# Editing a minibinder against a DinB-like protein

The target was a DinB-like domain-containing protein from Acidobacteriota.

Target sequence: MSTNPANGELGGLLEELKAVADDAQRDFGSLSAAQLNWKPSAEQWSVGQCFEHLIKTNRALFPTLEAAARGERRSGLWERVSPLSGFFGRLVLRSLASKRKFPAPSALKPSTSGVDAGVIEQFVGHQGELTGLVRANEGTDLKGTIITSAISPFVTYSMLDACRITIAHERRHFAQARRVTETEGFPNS

Starting minibinder: MTEAEQRARDRRIAKVLLRIELRKIREAKERGEKPPEKNYPKVGMFAKIADGNDDAVLELINEYF

Folding the sequences together gives this model.
């Protein structure tokens, strides 16, 4: 048995990650290129941009998940000594649950050009990769392994919180994408 | 630990970290040196955590980190 007893939440995380992929396909998988690229205003993202942003954000975590699964991860100094990782994990989770808007970091913003018509299918495949990497970490101490967020080199939290944040972040942008499809002027085809 | 106790602990920790960063800045100035520029965003961040102002911490993260 390679499962770490401290990872009692792993099964629930894996189920939710799969549910996110299923929901993406069900709710957005039949949208046309025109629908995927329609913007409510110049300042608001299209459905396609929401999913492109999610892929970019989640991929920033992949090297960390891969290295940890292989037992090859080296902690940085701040990750080892920071007394605020619990605070940052709670802060980011609460922020994602709120209606308050915070801009994405420049490196994680979606492209300004048209998003690929296959972006939902790409997201579903991407979510499968992410779910596989999380499963590969069943032997990792998710609570005790502290990592650095893609948001900022100062923001650290546990790998367990990183998984929770990933799911909450996906759900936030699904709600955003759903509101785009419900906005007056959204094309029928 | 209650949420209130956890928040109080976080604020106490941030106060300690703030004093450390301010000391680094002061000691660099006493040596006639320019403090590292990244120390100033740390000072602002730790001060806002110490005040319990989570929204201001998030805004700082987006501006400087």

Every structure and binding outcome here was computed, and none was measured.

## I61M

Binder Ile61, in helix 3, lay against target Ile151 and Val155, and the first edit replaced it with methionine. The predicted effect of I61M on binding was neutral, so the starting design remained the current lead. Met61 reached the same partners, suggesting that a flexible hydrophobic chain could stand in for the branched one.

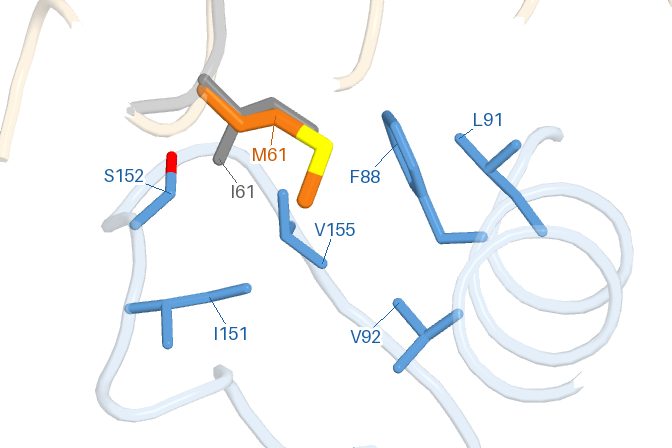
I61M near target Ile151, Ser152 and Val155, with the old side chain in gray, the new one in orange and target residues in blue. In every panel, a dashed line is a polar contact in that particular model; only those that persist from model to model count as bonds in the text.

## L22K, P41I and N62M

Binder Leu22 in helix 1 and Pro41 in helix 2 had no lasting contact with the target, while loop residue Asn62 grazed target Phe102 and Pro103. With L22K, P41I and N62M, predicted binding rose, and this variant became the current lead.

Ile41 now rested on target Phe154, Met62 brushed target Pro103, and Lys22 stayed outside the interface. Replacing a proline with a larger hydrophobic residue beside an aromatic ring plausibly helped, although no edit was tested alone.

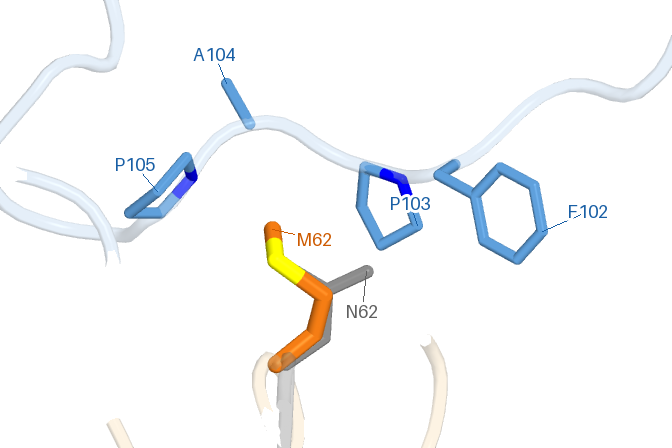
N62M beside target Phe102, Pro103, Ala104 and Pro105.

## I13V and L58K

Binder Ile13 in helix 1 touched target Pro83 and Leu84, and binder Leu58 in helix 3 met target Leu91, Ser95 and Phe102. Together, I13V and L58K counted as a loss for predicted binding and were dropped.

Val13 kept both partners, whereas Lys58 lost target Phe102. A charge among hydrophobic side chains was the likelier cause, though the shorter valine could have contributed.

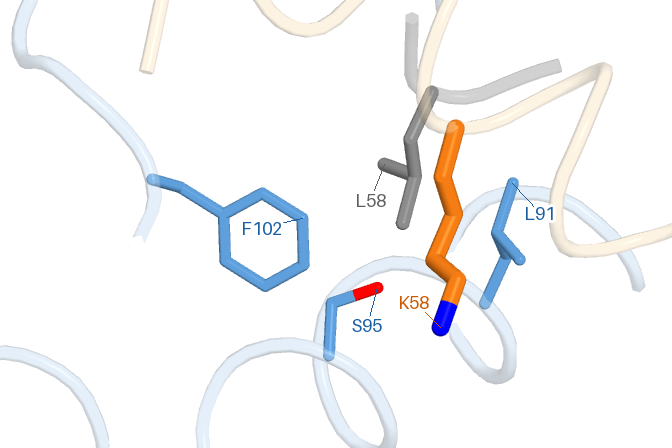
L58K with target Leu91, Ser95 and Phe102.

## L60H and I61V

In binder helix 3, Leu60 had no regular target partner, and Ile61 leaned on target Val155. The variant carrying L60H and I61V was expected to bind more strongly than the current lead, and it took over that role.

His60 remained uninvolved, but Val61 settled against target Ser152 and Phe154 and formed a backbone hydrogen bond with that serine. The smaller side chain may have let the binder approach this target loop more closely, though an indirect effect of His60 could not be excluded.

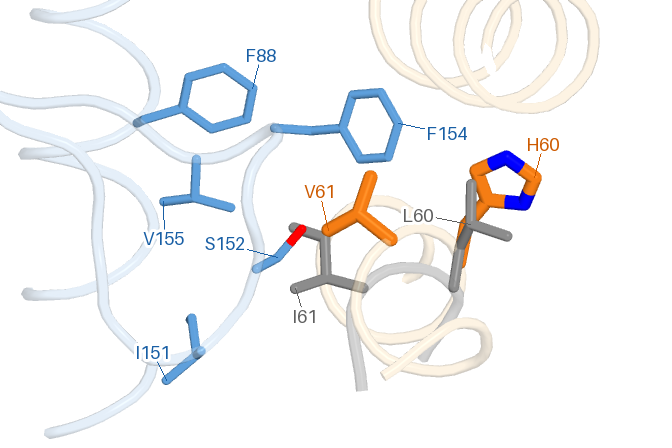
I61V and L60H near target Ile151, Ser152, Phe154 and Val155.

## I13T

This edit put threonine in place of binder Ile13, which sat against target Pro83 and Leu84. In the model, I13T left the binder about as sticky toward the target as before, and it was not kept. Thr13 held the same contacts, and binder Met62 gained one with target Pro105. Threonine's branched shape and methyl group probably preserved enough of the packing.

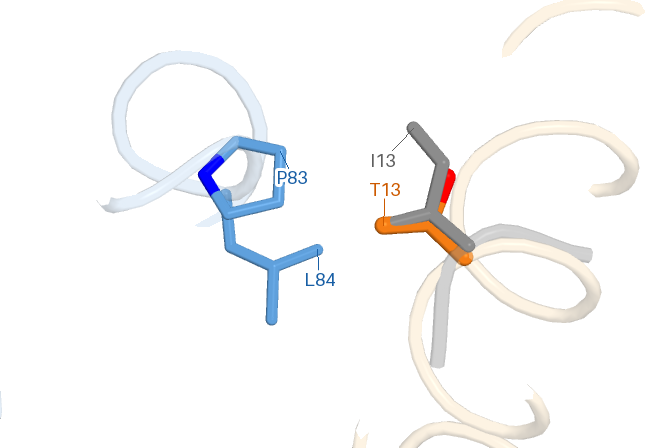
I13T beside target Pro83 and Leu84.

## D10E

Binder Asp10, in helix 1, touched target Phe87 and formed a salt bridge with target Arg90. For D10E, the computed verdict on binding was neutral, and the current lead stood. Glu10 retained both interactions and reached target Leu84, while binder Asp55 gained a backbone hydrogen bond to target Arg100. The additions brought no evident benefit, and either acid seemed able to serve the arginine.

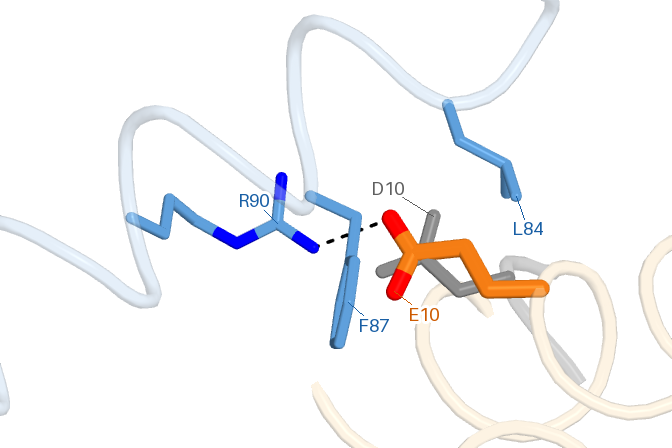
D10E with target Leu84, Phe87 and Arg90.

## F46L and M62D

In the current lead, Phe46 in helix 2 lay against target Trp78 and Leu84, and binder Met62 against target Ile151. With F46L and M62D, predicted binding fell steeply, and both were discarded.

Leu46 only skimmed target Leu84, and Asp62 found no stable partner. Binder Lys38 also lost target Phe154, and binder Val61 lost its hydrogen bond. Shrinking one hydrophobic side chain and replacing another with a charge probably loosened both patches, but the cost could not be divided between the edits.

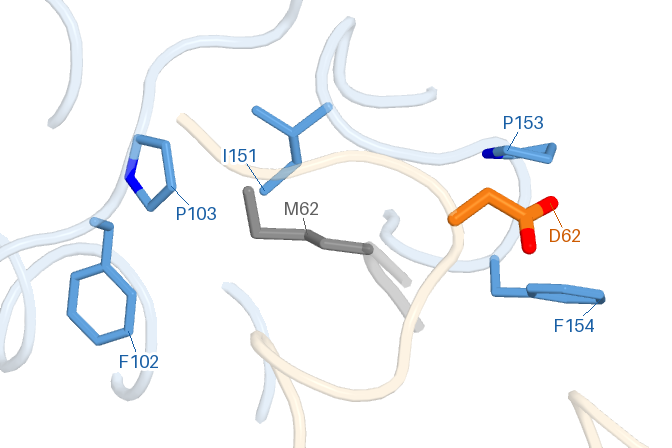
M62D near target Phe102, Pro103, Ile151 and Phe154.

## K42A, I49K and F65M

In binder helix 2, Lys42 touched target Phe154 and Ile49 touched target Phe87, while the binder's terminal Phe65 had no consistent contact. The combination of K42A, I49K and F65M amounted to a heavy loss in predicted binding and was rejected.

The variant could not be placed reliably on the target, so its contacts were unknown. Lysine at position 49 was a reasonable suspect because it brought charge to a hydrophobic contact, but this variant alone could not establish that.

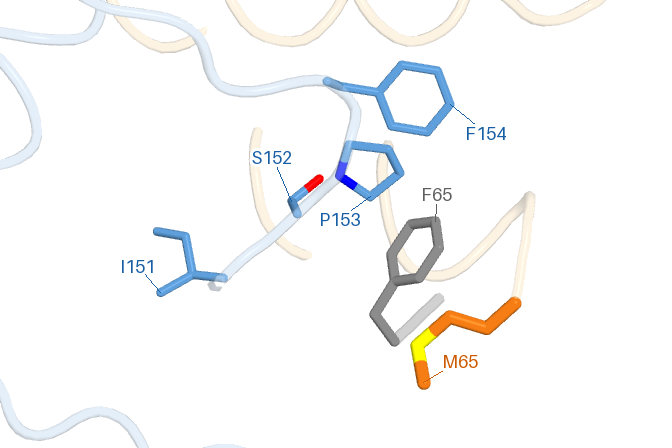
F65M, with the variant laid onto the earlier design's pose, near target Ile151, Ser152, Pro153 and Phe154.

## I13V, L17M and F46M

Binder Ile13 and Leu17, both in helix 1, shared target Pro83 and Leu84, while binder Phe46 met target Trp78 and Leu84. I13V, L17M and F46M made the modelled binder neither noticeably more nor less sticky, so the current lead was retained.

Val13 and Met46 kept their partners, and Met17 held only target Pro83. Binder Lys42 gained target Trp78, and binder Phe65 replaced Met62 against target Ile151. Methionine may have supplied the reach that leucine lacked at position 46. The apparent tolerance of Val13 also pointed toward L58K as the earlier liability.

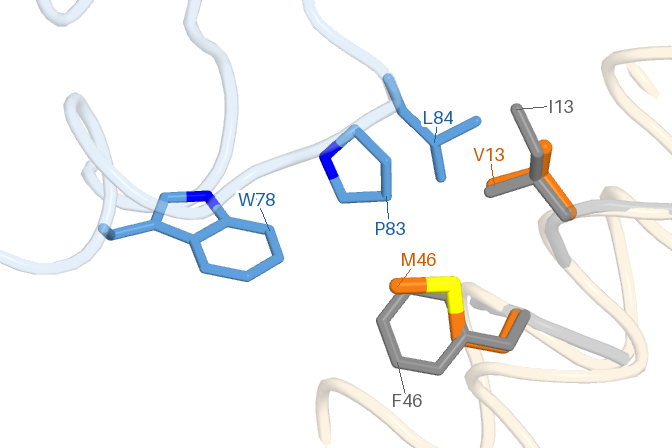
I13V and F46M with target Trp78, Pro83 and Leu84.

## L58D

Binder Leu58, which rested on target Leu91 and Phe102 in the current lead, became aspartate. The L58D variant was expected to bind far more weakly and was set aside.

Asp58 kept only target Phe102, and the binder shifted. Its Ile13 moved from target Pro83 and Leu84 to Phe87, and its Leu17 lost target Pro83. Binder Asp10 gained a salt bridge with target Arg94, but binder Arg9 approached the similarly charged target Arg90. The cost of burying a carboxylate probably drove this rearrangement.

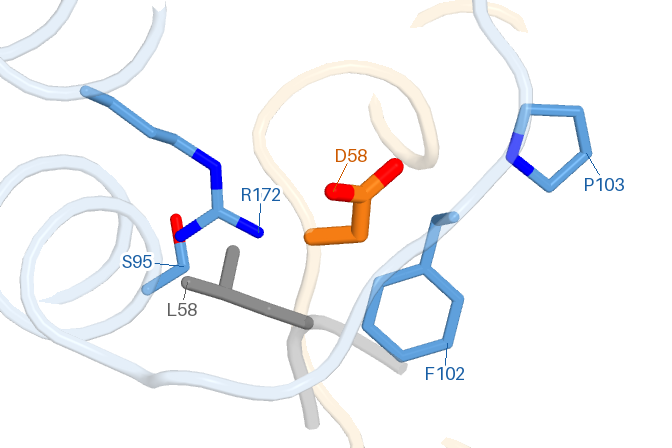
L58D, with the old binder laid onto the new pose, near target Ser95, Phe102, Pro103 and Arg172.

## R9Y

Binder Arg9, in helix 1, made no persistent contact with the target before its replacement by tyrosine. The verdict on R9Y was neutral for predicted binding, and arginine stayed. Tyr9 found no partner either, suggesting that an aromatic ring offered little at a position outside the interface.

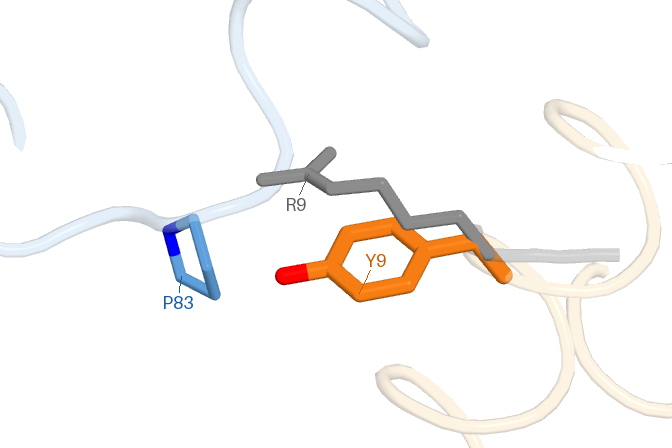
R9Y shown with target Pro83.

## I49V

This edit shortened binder Ile49, which pressed against target Phe87, by a single carbon. With I49V, computed binding dropped below that of the current lead, and isoleucine was kept. Val49 still touched the same ring, so the contacts alone did not explain the decline. A less snug fit was one possibility.

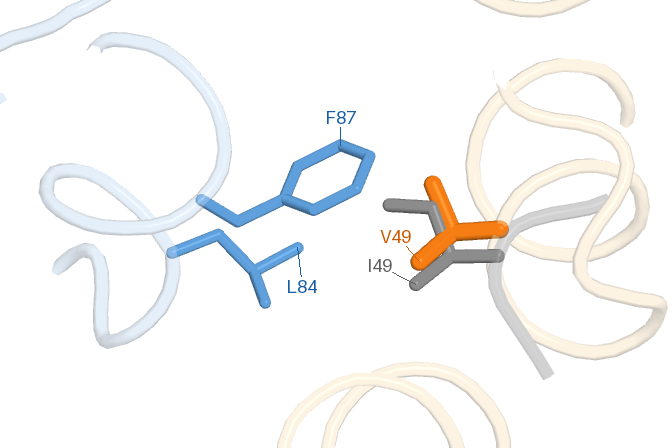
I49V beside target Leu84 and Phe87.

## I49K

Binder Ile49, the neighbor of target Phe87, was next changed to lysine with no accompanying edit. I49K was a large loss for predicted binding and was not carried forward. No dependable bound arrangement emerged, probably because this hydrophobic site could not compensate for stripping water from a charged group. The edit was thus sufficient to account for the earlier result with K42A and F65M, without showing that those were harmless.

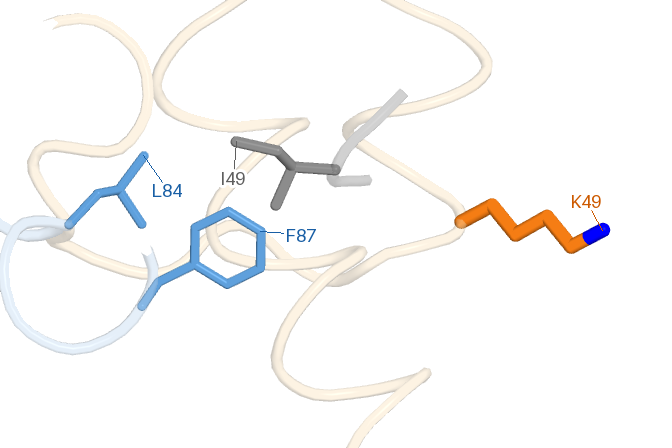
I49K, with the variant laid onto the earlier design's pose, beside target Leu84 and Phe87.

## T2S, I49L and L58D

Binder Thr2, in the opening loop, had no settled target contact. Binder Ile49 met target Phe87, and binder Leu58 met target Leu91 and Phe102. T2S, I49L and L58D rendered the binder far less sticky in the prediction, and none was adopted.

Ser2 stayed unengaged, Leu49 grazed target Leu91, and Asp58 made a backbone hydrogen bond to target Ser95. The binder moved again, its Ile13 and Leu17 trading target Pro83 for Phe87 and its Lys48 nearing the positive target Arg100. Since L58D alone had caused a similar decline, little could be inferred about the other edits.

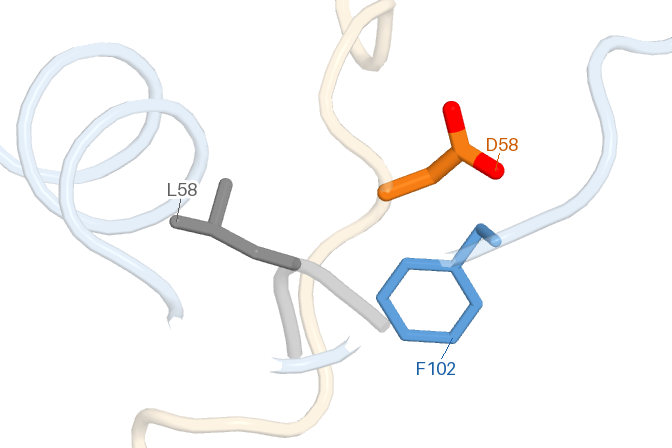
L58D, with the old binder laid onto the new pose, near target Phe102.

## K38S

Binder Lys38, in helix 2, lay against target Phe154 and was changed to serine. Binding of the K38S variant was expected to be on par with that of the current lead, which stayed in place. Ser38 still touched the ring, so neither length nor charge appeared essential here.

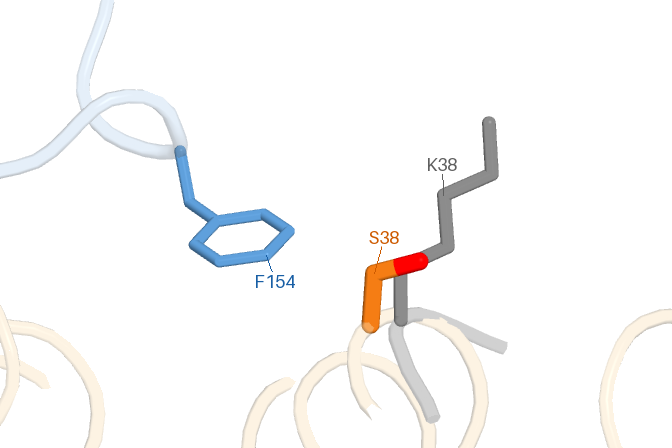
K38S beside target Phe154.

## L17W

Binder Leu17, which contacted target Pro83 and Leu84, became tryptophan. The predicted effect of L17W on binding was favorable, and the variant became the current lead.

Trp17 covered target Val81 and Pro83. Binder Asp10, Lys42 and Phe46 also gained contacts with target Leu84, Trp78 and Pro83, respectively. The broad indole ring probably suited this hydrophobic patch and helped seat helices 1 and 2 against it.

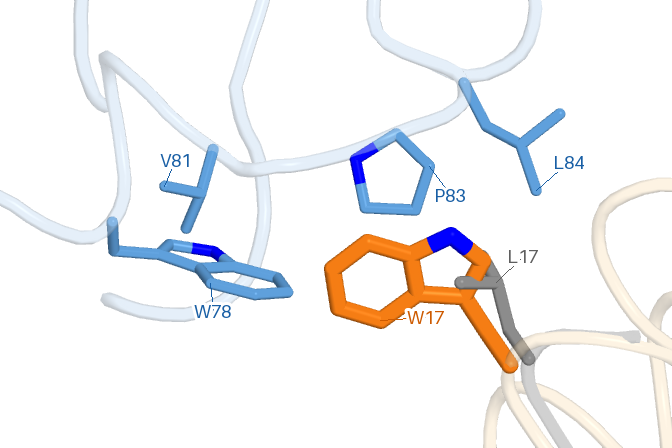
L17W with target Trp78, Val81, Pro83 and Leu84.

## The final design and what the target favored

The best design carried L17W, L22K, P41I, L60H, I61V and N62M. It was predicted to bind far better than the starting design, with a confidently modelled interface.

Final sequence: MTEAEQRARDRRIAKVWLRIEKRKIREAKERGEKPPEKNYIKVGMFAKIADGNDDAVLEHVMEYF

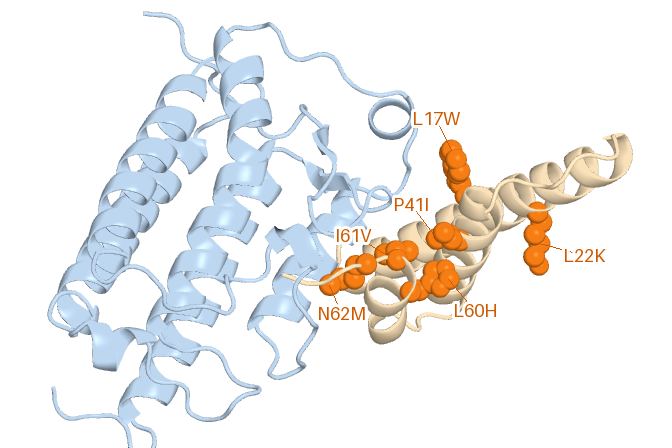
The whole final complex, with the target in pale blue, the binder in pale orange and side chains that differ from the start as orange spheres.

The predictions favored a mainly hydrophobic binding face. The clearest needs were isoleucine at binder position 49, against target Leu84 and Phe87, and leucine at binder position 58, against target Leu91 and Val92. The target patch from Trp78 to Leu84 favored tryptophan at binder position 17 and apparently phenylalanine or methionine at 46. Binder Ile41, Val61 and Met62 engaged the target loop from Ile151 to Phe154, although each had arrived alongside other edits.

Binder Asp10, Asp54 and Glu59 complemented this packing through salt bridges to target Arg90, Arg94 and Arg100, respectively, though the need for those charges went untested. Binder positions 9, 13 and 38 tolerated the substitutions tried. The predictions argued against shortening binder Ile49, against combining F46L with M62D, and above all against placing charge at binder positions 49 and 58.